# Shaping an antibody against the acetolactate synthase small subunit

The target is the small subunit of acetolactate synthase from Anaeromyxobacter, or possibly one domain of it. Its site combines helices, strands and loops, and our binder is an antibody Fv.

Target sequence: MVEKIEQLPSGNIHTLSLLVENKPAVLQRIAGLFARRGYNIESLAVGPTERPEYSRMTVVVRLTQRPVEQAIRQLQKLIPVIEVKELSPNDKIERELVLIKIKTPEKNHAELRAIADTYEAQIVDVSPDALMIEATGTAAKLDALEERLAVFGITELCRSGAIALERGFKTLAPPHLKEG

Starting design: VH: EVQLQESGPSLVKPSQTLSLTCSVTGDSITNHSWSWIRKFPGNKLEYMGYISLSGSTYYHPSLKSRISITRDTSKNQYYLQLNSVTTEDTATYYCARYPLEYWGQGTSVTVSS VL: DIVLTQSPATLSVTPGDSVSLSCRASQSVDDELHWYQQKSHESPRLLIKYAKKLLSGIPSRFSGSGSGTDFTLSINSVETEDFGMYFCQQDDLLPFTFGGGTKLEIK

Structure prediction before any mutation:
Amino acid sequence: MVEKIEQLPSGNIHTLSLLVENKPAVLQRIAGLFARRGYNIESLAVGPTERPEYSRMTVVVRLTQRPVEQAIRQLQKLIPVIEVKELSPNDKIERELVLIKIKTPEKNHAELRAIADTYEAQIVDVSPDALMIEATGTAAKLDALEERLAVFGITELCRSGAIALERGFKTLAPPHLKEG
Amino acid sequence: EVQLQESGPSLVKPSQTLSLTCSVTGDSITNHSWSWIRKFPGNKLEYMGYISLSGSTYYHPSLKSRISITRDTSKNQYYLQLNSVTTEDTATYYCARYPLEYWGQGTSVTVSS
Amino acid sequence: DIVLTQSPATLSVTPGDSVSLSCRASQSVDDELHWYQQKSHESPRLLIKYAKKLLSGIPSRFSGSGSGTDFTLSINSVETEDFGMYFCQQDDLLPFTFGGGTKLEIK
Repeated sequence: MVEKIEQLPSGNIHTLSLLVENKPAVLQRIAGLFARRGYNIESLAVGPTERPEYSRMTVVVRLTQRPVEQAIRQLQKLIPVIEVKELSPNDKIERELVLIKIKTPEKNHAELRAIADTYEAQIVDVSPDALMIEATGTAAKLDALEERLAVFGITELCRSGAIALERGFKTLAPPHLKEG
Repeated sequence: EVQLQESGPSLVKPSQTLSLTCSVTGDSITNHSWSWIRKFPGNKLEYMGYISLSGSTYYHPSLKSRISITRDTSKNQYYLQLNSVTTEDTATYYCARYPLEYWGQGTSVTVSS
Repeated sequence: DIVLTQSPATLSVTPGDSVSLSCRASQSVDDELHWYQQKSHESPRLLIKYAKKLLSGIPSRFSGSGSGTDFTLSINSVETEDFGMYFCQQDDLLPFTFGGGTKLEIK
């Protein structure tokens, strides 16, 4: 059973979108900054963008003693960090992937397939005594799936962390590419 | 350019609630964090709290039981409520955009019977 | 809470003098220290952000220095319009705090 994050006032959890140079040690510099400043990372995902010279990081951070604007400014000071933006809860699309391994006898496979179908999840590995289920969705959807599967004995679980983009036409772009 | 203007009563009786409005023009209040600051007689400044671009709030610990900062994005306004005021809450109140470069003109509030 | 101690409390000078105003923090605020001017019946005016960065439109006779705990606002050749209160402010750690101020007055 995944422990729920305790209900906090809105605003302790912030989703940051970073555009960074696609170079070695960028993650180490960002992690070092977070450690020095005491920023709690709830999740972090890094991957390529539409532009091969850049990577996008989605960082979900919990802040109680420092303003999110400080985190943004401190990140912007790092040379490999090109742009940083907080994504508002109402103005983002956010998705995550999970892989769930369940140790279970074959007699339970039909029930597990029905559960997977309900959540639009896929069974991606089958063995005589185990199944692996893949799902994508919002954190709430994945949390519900994990709760539903807990009774069968989850032996291993891996979540990617959220990725997010701002809704609409706006993009996170380098300053020199902004239209005036 | 960004402009902020405070409005509200200049006199409030002890134990009542002080309610102030900050009207913002030249920027959307969903683009930044917006603050309340007050200046006491004797030139002491106190940062009271903010409402962030996402609508989350921070309050100074000494005020946390009495303060509320809210906003109305359709009116491009944000608000201060300070409950159970005493004469020690007599001050000039400012709204400001964080980082604190743009300030309102300030509104003087006296708490007196 | 981070306490910012400004000194001197009052500084009396003649126009043309050069002055330095001190702000000392009770713990490091890195470079998250800002300087404001406030004249009578006006709102605070940001002069210097992040210890050293002069805002656009502020005369170049103003400058800031320091990091960590010790910060200085310098005014080269004070002009009559510079008289008033000066505050430092930190936004490194909540609650954000202001110094007690330095009054710059004509001698």

Much of the site runs from target Thr64 to Lys77, joined by Arg37 and patches around Gly11 and Pro89. HC and LC mark the antibody's heavy and light chains, and residues without either label belong to the target. Numbering is sequential along each chain. All structures and outcomes here are computed, and none has been checked by experiment.

## 1. LC Leu94Thr

Problem: LC Leu94, in CDR-L3, rests against target Gln65 and Arg66 and shares a backbone hydrogen bond with Gln65. What does threonine do here?

Solution: The mutation is predicted to be harmless, but the starting design remains the running best. The pose shifts and the Arg66 contact goes. The backbone bond survives and may matter more than the side chain.

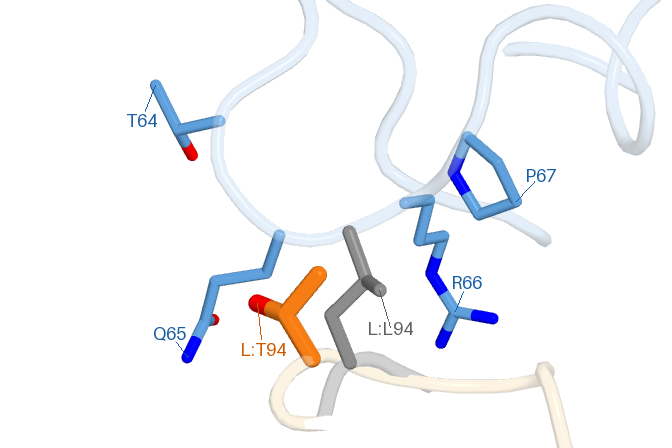
LC Leu94Thr is shown with the old side chain gray, the new one orange and target Gln65, Arg66 and Pro67 blue. Here and below, any dashes link polar atoms that lie close in one sampled model; the text follows the consensus of the predictions, so the two can differ.

## 2. LC Leu93Asp

Problem: LC Leu93 also lies against target Gln65 and Arg66. How does aspartate fare beside that arginine?

Solution: The modelled interaction gets much weaker. No reliable pose emerges, so we can only infer that leucine's nonpolar packing is hard to replace with charge.

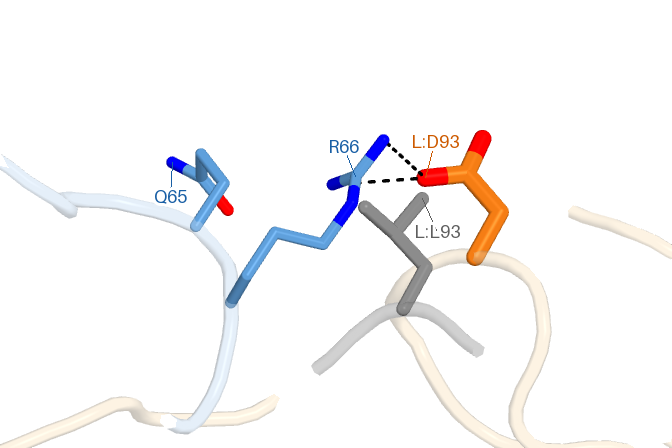
LC Leu93Asp appears beside target Gln65 and Arg66.

## 3. HC Ser56Gly

Problem: HC Ser56, in CDR-H2, sits against target Gly11. What happens without its side chain?

Solution: This is predicted to be helpful, and the mutant becomes the running best. Glycine only grazes Gly11, so the benefit may come from extra room or backbone freedom.

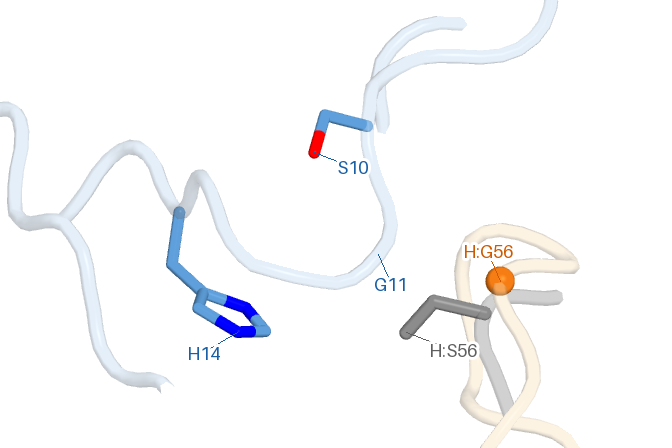
HC Ser56Gly is drawn with target Ser10, Gly11 and His14.

## 4. LC Phe96Leu

Problem: LC Phe96, in CDR-L3, leans on target Pro67. How does leucine compare?

Solution: It is predicted to be very harmful. Leucine scarcely reaches Pro67, although LC Leu94 picks up a contact there. Aromatic faces pair well with proline rings, which probably explains the preference.

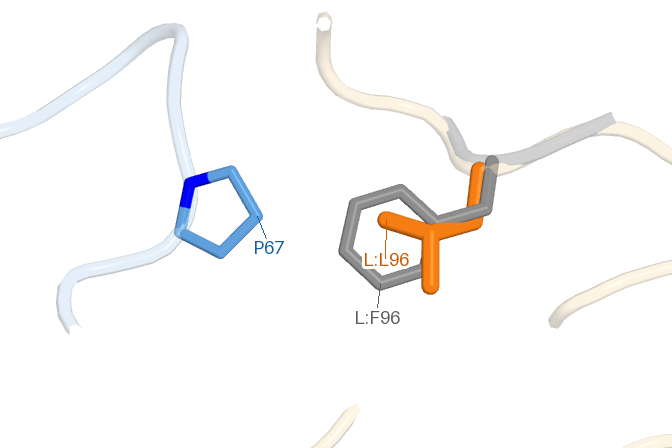
LC Phe96Leu is shown with target Pro67.

## 5. HC Tyr98Asn

Problem: HC Tyr98, in CDR-H3, contacts target Pro67 and Glu69. What follows if asparagine replaces it?

Solution: The modelled interaction is about unchanged, and the running best stands. Asparagine merely brushes Glu69, and LC Glu32 loses a salt bridge to Arg37. This ring's packing appears dispensable.

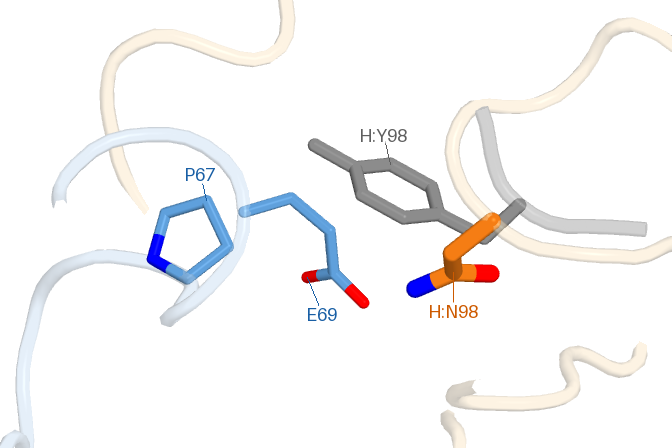
HC Tyr98Asn appears with target Pro67 and Glu69.

## 6. HC Ser54Asn

Problem: HC Ser54, in CDR-H2, touches target Pro89. What would you expect from asparagine?

Solution: The modelled interaction gets stronger, and we carry the mutation forward. Asparagine keeps the Pro89 contact and hydrogen-bonds to His14 and the backbones of Gly11 and Ile13. Its amide, both donor and acceptor, seems to outweigh the loss of LC Glu32's bridge to Arg37.

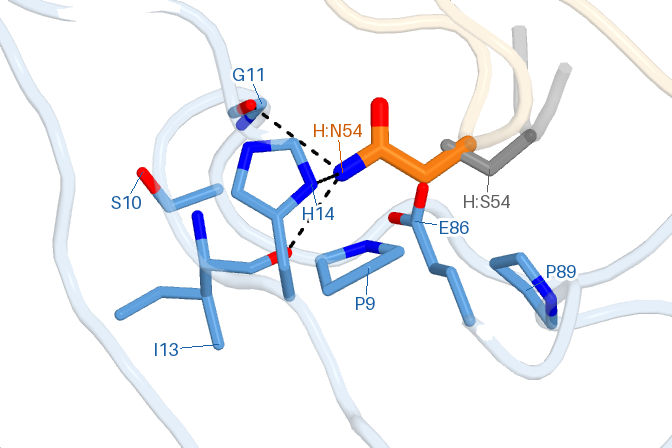
HC Ser54Asn is drawn among target Gly11, Ile13, His14 and Pro89.

## 7. LC Asp92Ser

Problem: LC Asp92, in CDR-L3, forms salt bridges with target Arg37 and Arg66 and hydrogen-bonds to Gln70. What does neutral serine change?

Solution: Serine is predicted to be helpful and joins the running best. Its contacts are backbone hydrogen bonds to Arg66 and Gln70. LC Glu32 switches its salt bridge from Arg73 to Arg37 and settles against Gln70, while LC Leu94 gains contact with Arg66. A smaller residue may let its neighbours fit better.

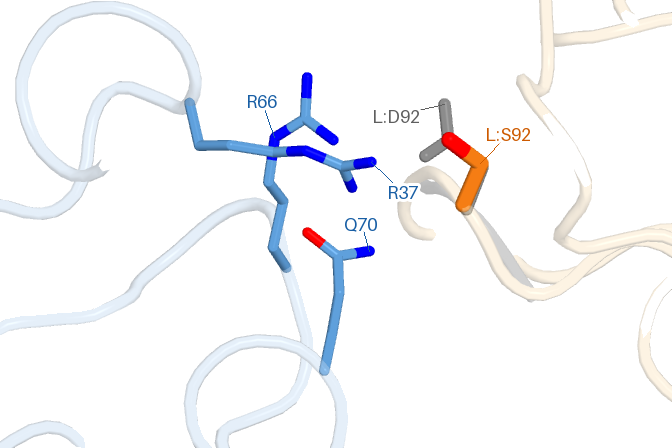
LC Asp92Ser is shown with target Arg37, Arg66 and Gln70.

## 8. HC Ser33Ala

Problem: HC Ser33, in CDR-H1, hydrogen-bonds to target Glu69. What comes of removing its hydroxyl?

Solution: The modelled interaction becomes far weaker. Alanine bonds to Glu69 through its backbone, and HC Asn54 loses its bond to Gly11. The hydroxyl is probably an important partner for the carboxylate.

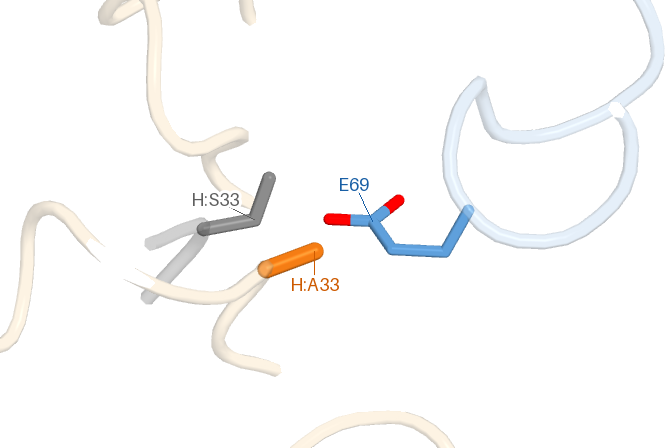
HC Ser33Ala appears beside target Glu69.

## 9. LC Tyr50Gln

Problem: LC Tyr50, in CDR-L2, lies against target Arg73. How does glutamine do?

Solution: The mutation is predicted to be harmful. Glutamine hardly meets Arg73 or Lys77. Arg73 trades its salt bridge with LC Asp31 for bridges with LC Glu32 and LC Asp91, bonds to HC Tyr98 and escapes the like charge of LC Lys53. Apparently these gains cannot replace a ring against the arginine.

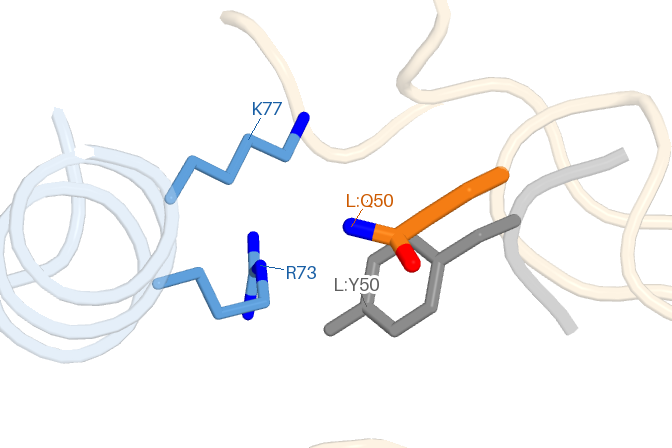
LC Tyr50Gln is drawn with target Arg73 and Lys77.

## 10. HC Leu53Val

Problem: HC Leu53, in CDR-H2, rests on target Glu86 and Ser88. Does shortening it to valine matter?

Solution: Valine is predicted to be harmless, though the running best keeps leucine. Only the Glu86 contact remains, suggesting that touching Ser88 adds little.

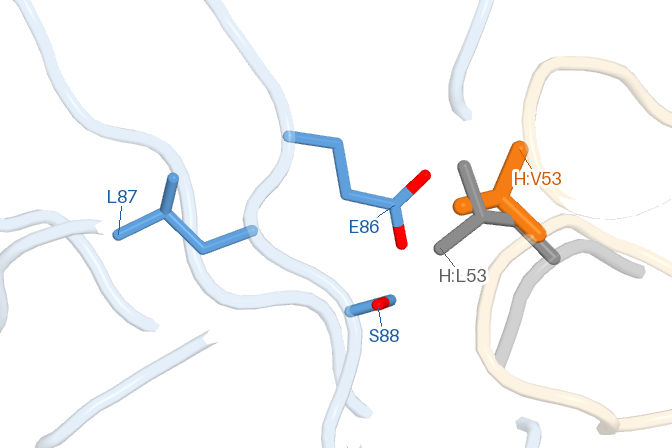
HC Leu53Val is shown with target Glu86, Leu87 and Ser88.

## 11. HC Gly56Leu

Problem: HC Gly56 only skims target Gly11. What happens with leucine there?

Solution: The modelled interaction weakens sharply. Leucine contacts Gly11, but HC Asn54 exchanges its bond to Gly11 for bonds to Glu86 and Ser88, and HC Leu53 loses both those contacts. Bulk probably displaces the loop, consistent with glycine also beating serine.

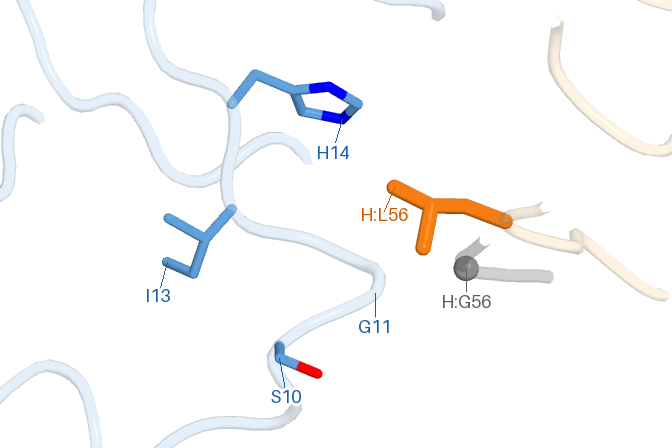
HC Gly56Leu appears with target Ser10, Gly11, Ile13 and His14.

## 12. HC Tyr98Trp

Problem: HC Tyr98 still sits against target Pro67 and Glu69. What about tryptophan?

Solution: This mutation is predicted to be very harmful, and there is no trustworthy pose to inspect. Since the smaller asparagine is tolerated, the double ring may simply be too large.

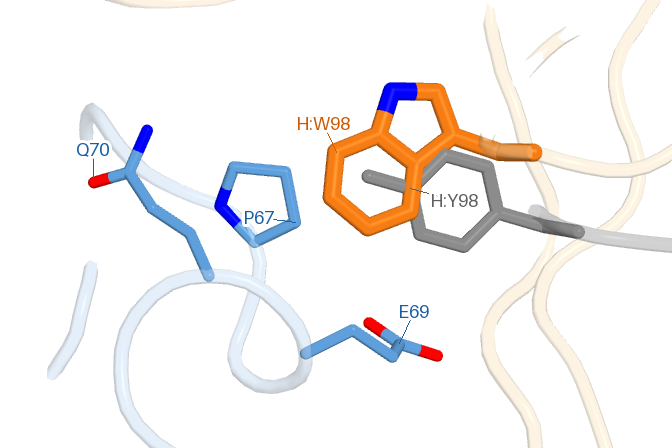
HC Tyr98Trp is drawn with target Pro67, Glu69 and Gln70.

## 13. LC Ser92Gln

Problem: The backbone of LC Ser92 hydrogen-bonds to target Arg66 and Gln70. How does the longer glutamine compare?

Solution: The modelled interaction gets weaker. The Arg66 bond disappears, and LC Glu32 regains its Arg73 bridge but stops nestling against Gln70. Serine beats both aspartate and glutamine, so small size likely matters beyond neutrality.

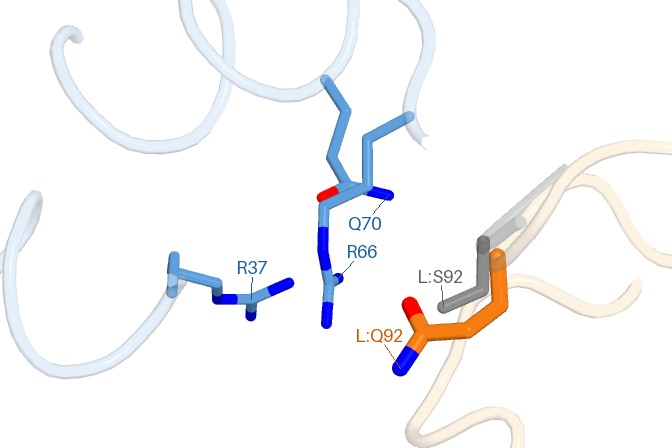
LC Ser92Gln is shown with target Arg37, Arg66 and Gln70.

## 14. LC Asp31Pro

Problem: LC Asp31, in CDR-L1, makes a salt bridge with target Arg73. What does proline bring?

Solution: Proline is predicted to be severely harmful, and the mutant cannot be placed with confidence. Lost charge or a constrained backbone could be responsible, and we cannot separate the two.

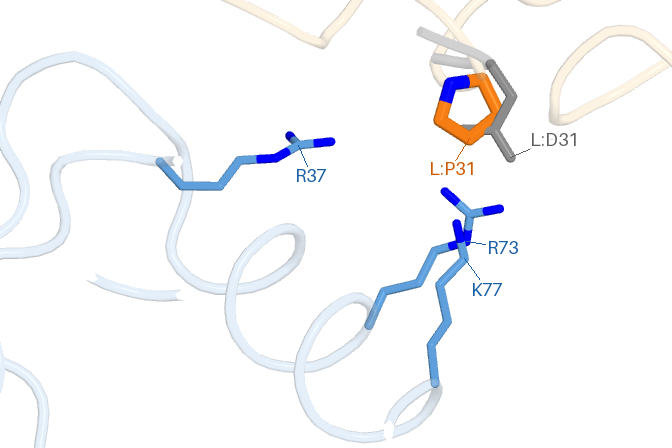
LC Asp31Pro is laid onto the earlier design's pose, with target Arg37, Arg73 and Lys77.

## 15. HC Ser52Tyr

Problem: HC Ser52, in CDR-H2, lightly touches target Gly11 and His14. What would tyrosine do?

Solution: It weakens the modelled interaction. The ring reaches Gly11 and Asn12, but HC Asn54 loses its bond to His14, perhaps through crowding.

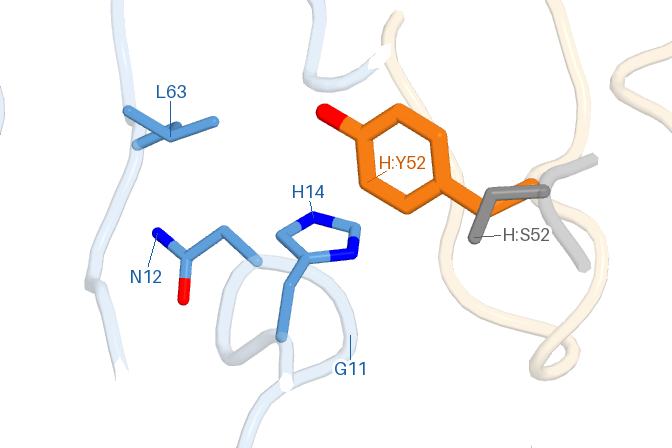
HC Ser52Tyr appears with target Gly11, Asn12 and His14.

## What this target wants

The overall best carries HC Ser56Gly, HC Ser54Asn and LC Asp92Ser. Its interface is confidently predicted, and its modelled interaction is far stronger than the starting design's.

Final design: VH: EVQLQESGPSLVKPSQTLSLTCSVTGDSITNHSWSWIRKFPGNKLEYMGYISLNGGTYYHPSLKSRISITRDTSKNQYYLQLNSVTTEDTATYYCARYPLEYWGQGTSVTVSS VL: DIVLTQSPATLSVTPGDSVSLSCRASQSVDDELHWYQQKSHESPRLLIKYAKKLLSGIPSRFSGSGSGTDFTLSINSVETEDFGMYFCQQDSLLPFTFGGGTKLEIK

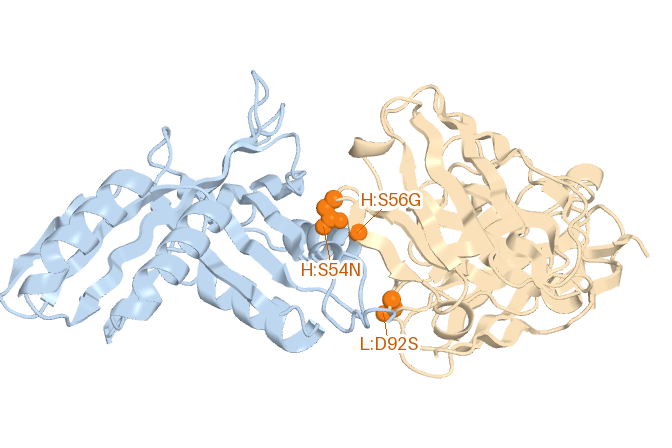
The final complex shows the target pale blue, the binder pale orange and the changed side chains as orange spheres.

Near target Gly11 and His14, the predictions favor a hydrogen-bonding amide at HC 54, flanked by small residues at HC 52 and HC 56. They also favor a hydroxyl at HC 33 for Glu69, and aromatic rings at LC 96 for Pro67 and LC 50 for Arg73. Along Gln65 and Arg66 they prefer leucine at LC 93 beside a small serine at LC 92, and facing Arg73 they prefer aspartate to proline at LC 31.

HC 53, HC 98 and LC 94 appear to tolerate the smaller residues tried. The predictions argue against bulk at HC 52 or HC 56, tryptophan at HC 98, and aspartate at LC 92 or LC 93, even with target arginines close by.